Client: The target is heterocyst frequency control protein PatD, from an unclassified Limnothrix.

Target sequence: MQSPDSISENASNSEKAALGSLEPADNGSLSDQGYEKLRLTLECFELRLQAATQPPADLNEVLADLRVAVTGLAEGSGLEQSLQVEIYKQLRLLETDWAFLRMARQPATFAQRRSTMQERLKLLQSYCAHGQTLAAGEGAIAPD

Starting antibody Fv: VH: EVQLQQSGTVLARPGASVKMSCEASGYVLSRSYFHWVKQRPGQGLEWIGAINLARGSTSYIQKFKGKAKLTAVTSTTSVYMELSSLTNEDSAVYYCTLWSRRSNLQYWGQGTLVTVSA VL: EIVLTQSPVTLSVTPGDSVSLSCRASRDLIKFVHWFQQTSHESPRLLIKYATRLVSGIPSRFSGSGSGTDFTLSINSVETEDFGMYFCQQPDKDPRTFGGGTKLEIK

Predicted complex (target, then binder):
Amino acid sequence: MQSPDSISENASNSEKAALGSLEPADNGSLSDQGYEKLRLTLECFELRLQAATQPPADLNEVLADLRVAVTGLAEGSGLEQSLQVEIYKQLRLLETDWAFLRMARQPATFAQRRSTMQERLKLLQSYCAHGQTLAAGEGAIAPD
Amino acid sequence: EVQLQQSGTVLARPGASVKMSCEASGYVLSRSYFHWVKQRPGQGLEWIGAINLARGSTSYIQKFKGKAKLTAVTSTTSVYMELSSLTNEDSAVYYCTLWSRRSNLQYWGQGTLVTVSA
Amino acid sequence: EIVLTQSPVTLSVTPGDSVSLSCRASRDLIKFVHWFQQTSHESPRLLIKYATRLVSGIPSRFSGSGSGTDFTLSINSVETEDFGMYFCQQPDKDPRTFGGGTKLEIK
């Protein structure tokens, strides 16, 4: 069950509409690594964030990699597709969290915003684990 | 479980073209990417490019743009690579490969040997 | 293009020795490195995925370590079937690139 979806609905409606088809982007072959790449990228982001007392500059590249990774997931159907839409929504919220973190001027504000991001990262990793289970064991279809 | 079957050995003359195939059997998603890898005798592995089975979209390393052409036939889960303007440098084994998101394993074809000689 | 540099180029050992093979990347790959083994006359096979994860069915004497730009494949107590070529690959960004390989040969 997701907790923080209320804030993102208003902020991301135009972006959600633009990306509502969840069509796979043709950004080369990165989609073949699927949920494992997304999970490992999120884990890396979490580790770098956990150690930070200031927004690490290198996390901008990790966020760009996450965007590419999520487009590689958009090949599922049914329950997997519904999960992928939720993953995409949470990644957009994570980008917003990152923007707020970079605006924090006081240590207490930074720590609070870091905690918000850490909770979202844990949620995203759990969604990736669920997606891998769906992809590995559910009725993914033989080549058509 | 995926198996990749590649076409047989080719003997070609310089300047000619060759077209080789890779047919997948077993469980393959229609939007899967097939990759092609070159290995000259005693040499390392060199990535050529990839093609999406269903969309036909391609990606190539710069060295092989204009040299290699990848195509796909979704109904037979087959991909093809055509090499043009062959030289002795093109003598190699060419592998097709596939990463399965379902198994998180990489499957390799048995390779196609191309020998270019006058 | 991401460059992977493997060292040494050749490593001569006696069965029972323990060895480490190096793969260095031209940019931060996090853990997005795979390791392959190629014995003579066969297609490469996947040993280690994402730097450290041993593939099911691969002997436990193989292990992977590292993150960022420096990665290591270790073989504890080399056996006779282990001689051959070893390659690292970055599966992260196109063009997908391989290292030049390390030949593990009997001394």

Consultant: Every structure here is a computational estimate, as is every gain, loss or lack of change, and none is measured.

Client: Numbering each chain sequentially, what does light-chain D28W+R96L do?

Consultant: Predicted affinity falls, so the starting design remains the running best. Light-chain D28 forms a salt bridge with target R48, which tryptophan only grazes. Light-chain R96 pairs with target D32 and hydrogen-bonds to S29, while leucine finds no lasting partner. The pose shifts, and heavy-chain H35 loses its hydrogen bond to target D32. Removing complementary charges probably hurts, though neither replacement can be blamed alone.

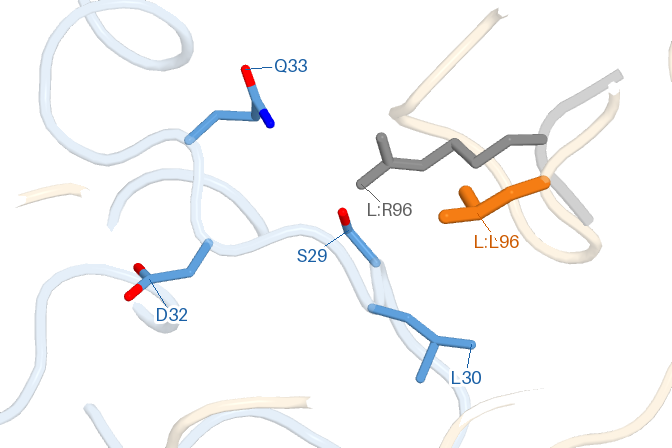
Light-chain R96L near target S29, L30, D32 and Q33, with the old side chain gray, the new one orange and target residues blue. The close-ups each come from a single predicted structure, whose polar contacts are dashed; the text follows the consensus of the predictions, so the two can differ.

Client: What about heavy-chain L29P?

Consultant: Predicted binding is about the same, and leucine stays. In CDR-H1 it rests against target A140, whereas proline only brushes target E75. Heavy-chain Y27 also leaves A140, suggesting that this loop contact contributes little.

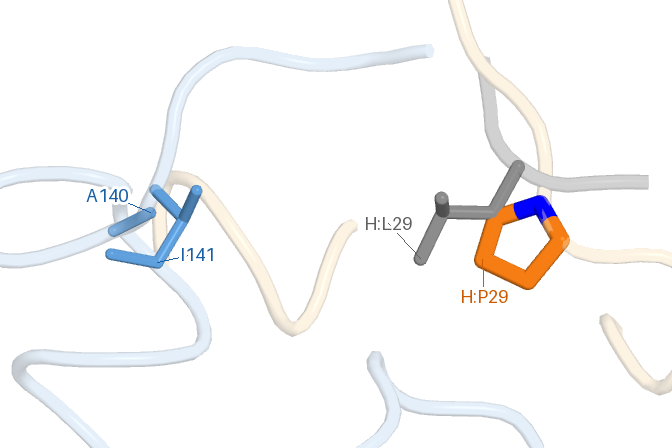
Heavy-chain L29P beside target A140 and I141.

Client: How does light-chain K31I+D94N fare?

Consultant: This mutant is expected to be a stronger binder and becomes the running best. In CDR-L1, K31 has no stable contact, but isoleucine settles against C44 on a target helix. In CDR-L3, N94 gives up aspartate's hydrogen bonds to target S29 and only skims D26 and G28. Light-chain K49 also gains a salt bridge with target E36. The new nonpolar contact is a plausible benefit, but the two replacements' effects cannot be separated.

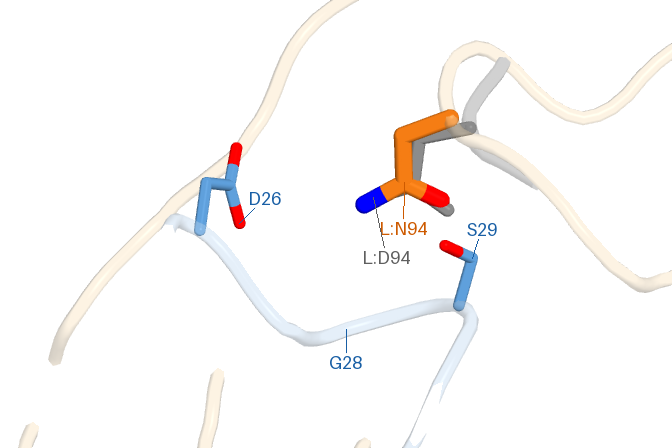
Light-chain D94N with target D26, G28 and S29.

Client: And heavy-chain N104Q on that background?

Consultant: Predicted binding is weaker, so asparagine is kept. Both amides lie against target E36, leaving little local explanation. Elsewhere, some contacts form, but light-chain K49 loses its salt bridge with E36, and heavy-chain R101 and light-chain Y50 lose touch with target G34 and K37, respectively. The longer side chain may unsettle its neighbors in this background.

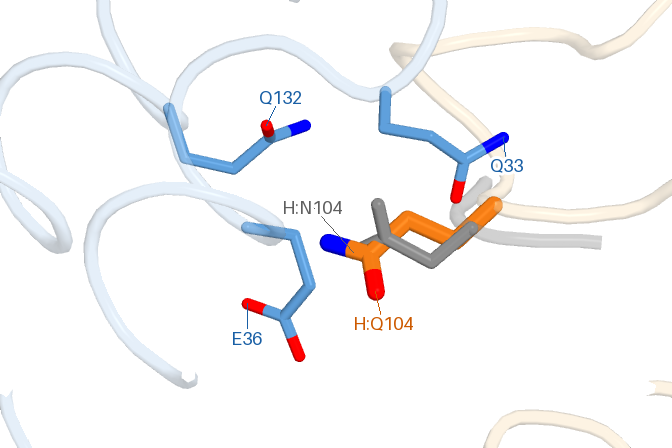
Heavy-chain N104Q among target Q33, E36 and Q132.

Client: What happens with light-chain Y50F?

Consultant: Predicted affinity holds steady, and the replacement is not adopted. Removing this CDR-L2 hydroxyl removes a hydrogen bond to target Q33, but the ring still covers target Q33, E36, K37 and L40. The aromatic surface appears to matter more than the hydroxyl.

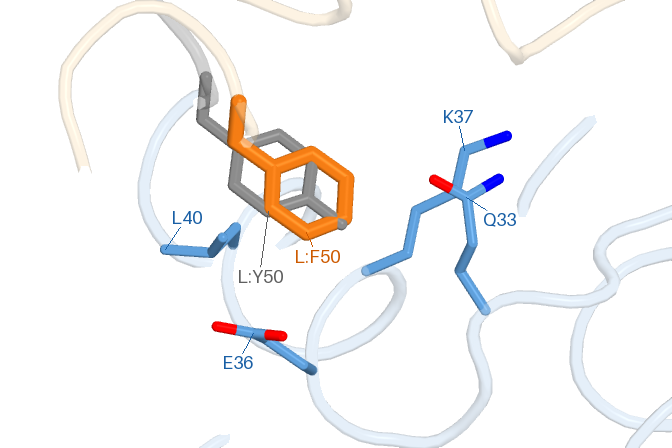
Light-chain Y50F with target Q33, E36, K37 and L40.

Client: How about heavy-chain R102L + light-chain K93H?

Consultant: The pair is expected to reduce affinity and is dropped. In CDR-H3, leucine keeps arginine's contact with target A136. In CDR-L3, lysine's salt bridge with target D65 dwindles to a faint contact from the shorter, mostly neutral histidine. That may be the cost, even though light-chain R27 picks up a bridge to D65, but the heavy-chain replacement could also contribute.

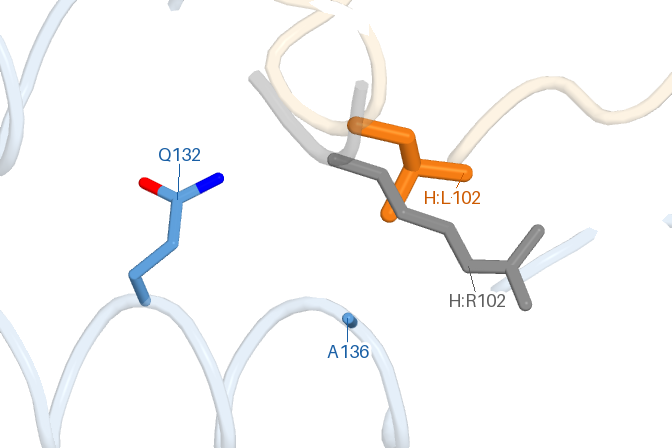
Heavy-chain R102L near target Q132 and A136.

Client: What comes of heavy-chain Y33L + light-chain D92W?

Consultant: Predicted binding is essentially unchanged, and the running best stands. Heavy-chain L33 retains tyrosine's contact with target D32 and adds target L30. Light-chain W92 trades aspartate's salt bridge and backbone hydrogen bond with target K37 for packing and a hydrogen bond at D65. Light-chain K93 also gains a bridge to target E61, so gains may offset losses.

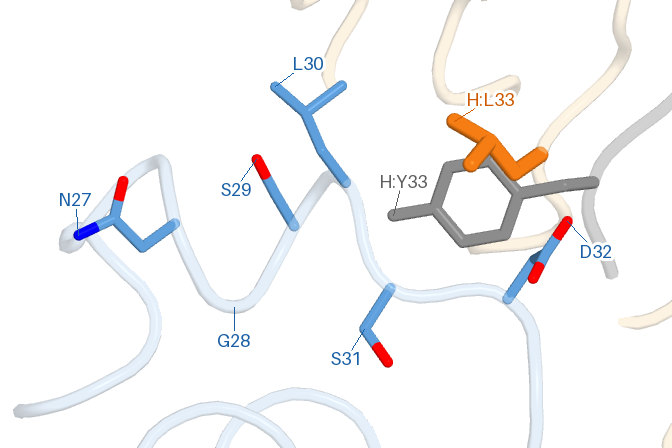
Heavy-chain Y33L alongside the target loop from N27 to D32.

Client: And heavy-chain S59P + light-chain Y50F?

Consultant: This mutant is expected to bind about as well as the running best, and neither replacement is kept. Heavy-chain position 59, in CDR-H2, hardly reaches target D26 as either serine or proline. Light-chain F50 again preserves the ring contacts without the hydrogen bond to target Q33.

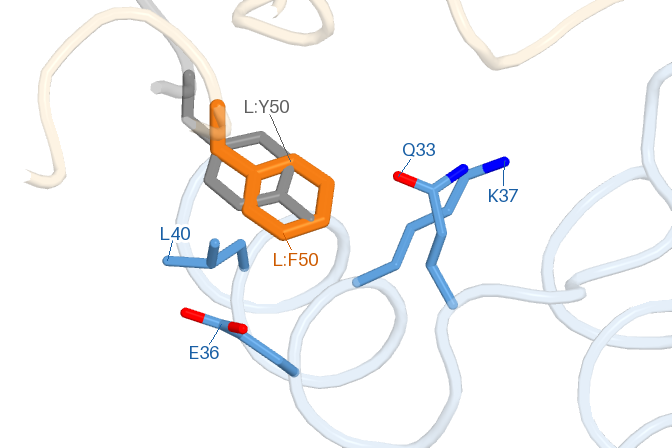
Light-chain Y50F beside target Q33, E36, K37 and L40.

Client: What does light-chain I30L+P91T do?

Consultant: Predicted affinity rises, making this the running best. Leucine, like isoleucine, sits against target C44. In CDR-L3, threonine keeps proline's backbone hydrogen bond to target Q33, adds one to target K37, and bonds to Q33 through its hydroxyl. Light-chain F32 regains target L40, although light-chain H34 loses its bond to Q33 and light-chain K49 its bridge to target E36. The added hydrogen bonding is an attractive explanation, but a better leucine fit could share the credit.

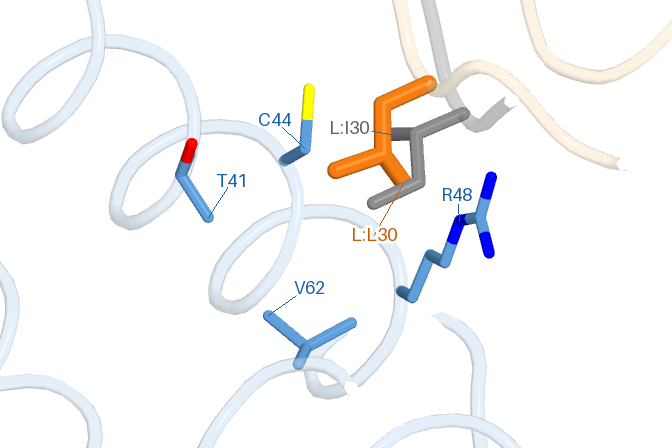
Light-chain I30L among target T41, C44, R48 and V62.

Client: What about heavy-chain Y33H + light-chain D28N?

Consultant: Predicted binding is far weaker, and both are discarded. Histidine keeps tyrosine's contacts with target G28 and D32 and adds hydrogen bonds to D26, S31 and D32. Neutral light-chain N28, however, loses the salt bridge to target R48, and light-chain L30 comes away from target C44. Losing that bridge is a likely cause, although burying a polar histidine might also cost more than its bonds repay.

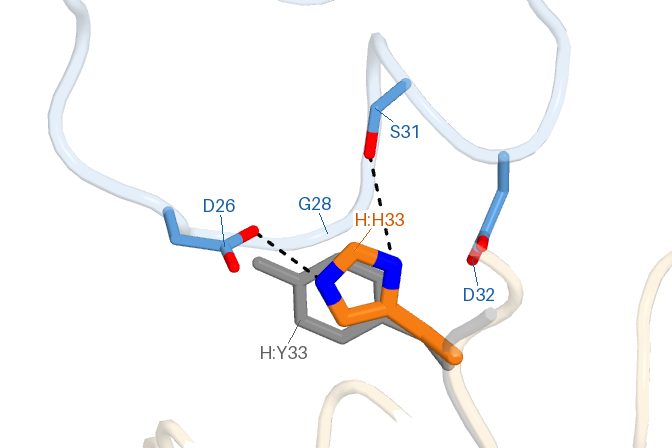
Heavy-chain Y33H with target D26, G28, S31 and D32.

Client: How does light-chain R96Y fare?

Consultant: It is expected to enhance affinity, and it joins the running best. Arginine offers a salt bridge to target D32. Tyrosine instead lays its ring against target L30 and D32 and hydrogen-bonds to D32 and Q33. A positive charge thus seems unnecessary here. The site appears to suit a large side chain combining packing with a polar tip, which the earlier leucine lacks.

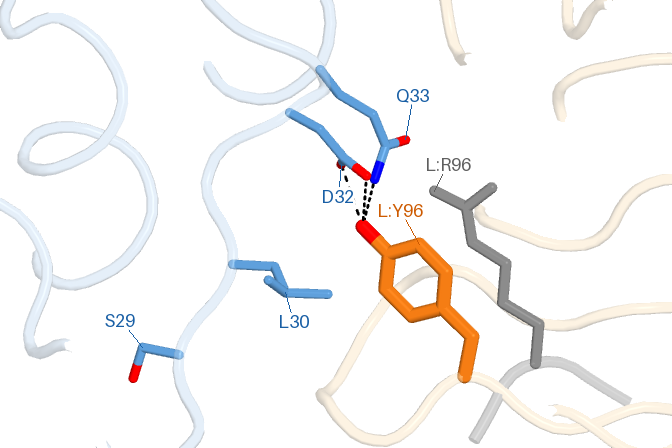
Light-chain R96Y near target S29, L30, D32 and Q33.

Client: And light-chain K93R?

Consultant: There is no appreciable change in predicted affinity, so lysine stays. Arginine maintains the salt bridge to target D65 and reaches E61 as well, while heavy-chain Y33 and R101 lose contacts with target L30 and S31. Either positive side chain seems adequate for this acidic patch.

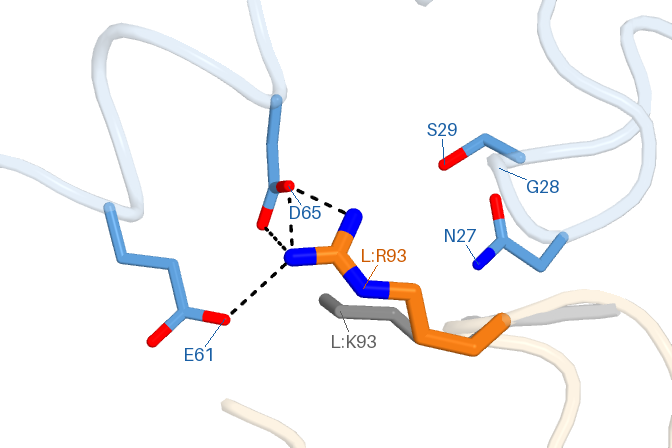
Light-chain K93R with target N27, G28, S29, E61 and D65.

Client: What happens with heavy-chain R101S?

Consultant: Predicted binding stays about level, and the replacement is not carried forward. This CDR-H3 arginine touches target D32 and G34 and hydrogen-bonds to the S31 backbone. Serine retains only the bond from its own backbone to target Q132. Despite looking well engaged, the arginine side chain may give little net benefit, perhaps because immobilizing and desolvating it is costly.

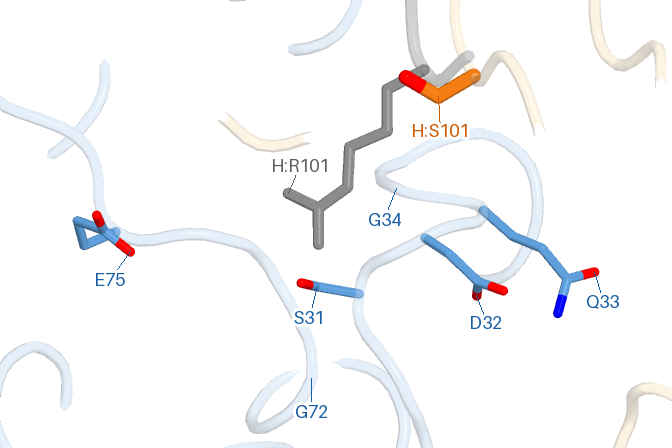
Heavy-chain R101S near target S31, D32, Q33, G34, G72 and E75.

Client: What does heavy-chain N104Q do in the current running best?

Consultant: Here it is expected to leave affinity about the same, and asparagine remains. Both residues contact target E36, and glutamine now also hydrogen-bonds to the target Q33 backbone. That bond, or the fact that the light-chain K49 bridge is already gone, may explain why the earlier penalty disappears.

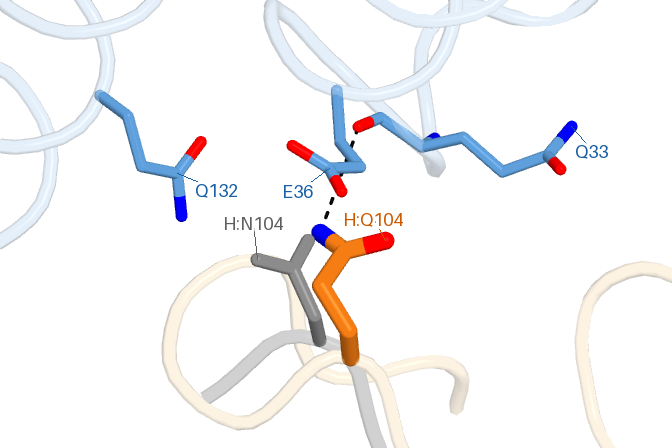
Heavy-chain N104Q beside target Q33, E36 and Q132.

Client: How about heavy-chain L29W + light-chain Y50F?

Consultant: Predicted affinity is similar, so the running best is unchanged. Tryptophan contacts target S31 in place of leucine's partner, A140. Phenylalanine keeps tyrosine's contacts with target E36 and L40 and adds Q33. Other changes may cancel out: light-chain H34 regains its bond to Q33, for example, while light-chain T91 loses its backbone bond there.

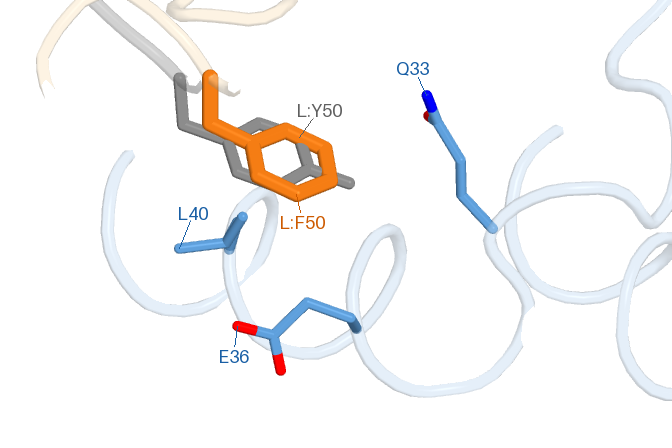
Light-chain Y50F with target Q33, E36 and L40.

Client: And light-chain L30Y+K93N?

Consultant: This mutant is expected to be a weaker binder and is set aside. Light-chain L30 nestles among target T41, C44 and V62, whereas tyrosine lies against C44 and L47 and hydrogen-bonds to E43. Light-chain N93 exchanges the salt bridge with target D65 for a hydrogen bond to target S29. The pose moves, light-chain I31 leaves C44, and heavy-chain Y27 and L29 leave target A140. Excess bulk, lost charge or both could be responsible.

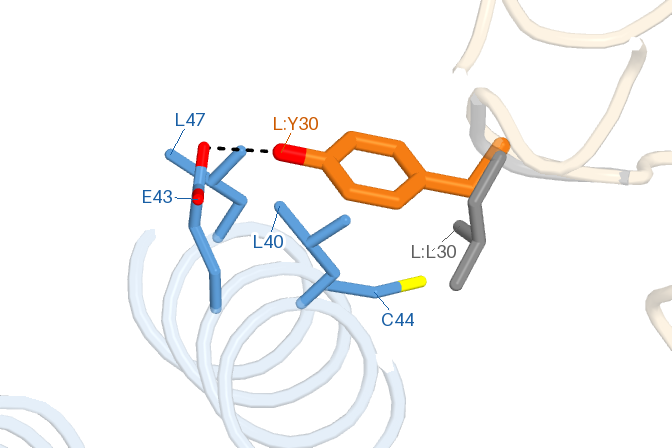
Light-chain L30Y near target L40, E43, C44 and L47, with the old binder laid onto the new pose.

Client: Which design is best overall?

Consultant: It carries light-chain I30L+K31I+P91T+D94N+R96Y with the original heavy chain. Its predicted binding is far stronger than the starting design's, and its interface is modelled with confidence.

Final sequence: VH: EVQLQQSGTVLARPGASVKMSCEASGYVLSRSYFHWVKQRPGQGLEWIGAINLARGSTSYIQKFKGKAKLTAVTSTTSVYMELSSLTNEDSAVYYCTLWSRRSNLQYWGQGTLVTVSA VL: EIVLTQSPVTLSVTPGDSVSLSCRASRDLLIFVHWFQQTSHESPRLLIKYATRLVSGIPSRFSGSGSGTDFTLSINSVETEDFGMYFCQQTDKNPYTFGGGTKLEIK

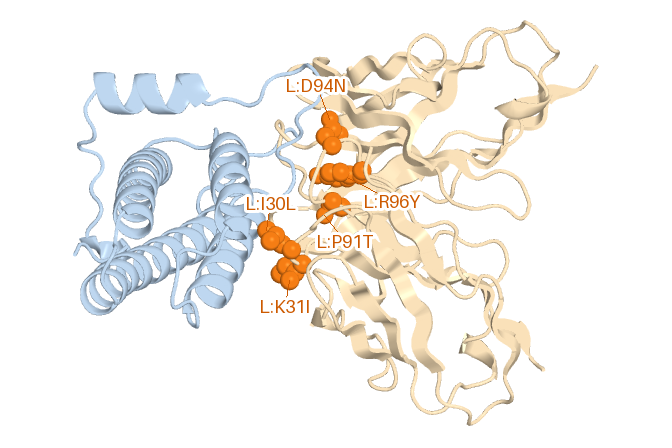
The whole final complex, with the target pale blue, the binder pale orange and side chains that differ from the start as orange spheres.

Client: So what does this target want from a binder?

Consultant: The predictions favor aliphatic side chains at light-chain 30 and 31, against the target's L40, T41, C44 and V62 patch, with aromatic rings at light-chain 32 and 50 along the helix bearing L40. Around target L30, D32, Q33 and K37, they favor packing combined with hydrogen bonds, from light-chain T91 and Y96, supported by heavy-chain Y33, H35 and W99. Of the retained replacements, only R96Y shows its benefit in isolation.

They also favor complementary charges: an acid at light-chain 28 facing target R48, and lysine or arginine at light-chain 93 facing target D65. Heavy-chain 29, 59 and 101 and the hydroxyl of light-chain Y50 appear tolerant of the changes tried. The predictions argue against removing those charges, or placing a bulky ring at light-chain 30 or leucine at light-chain 96, although each of these cautions rests on paired replacements.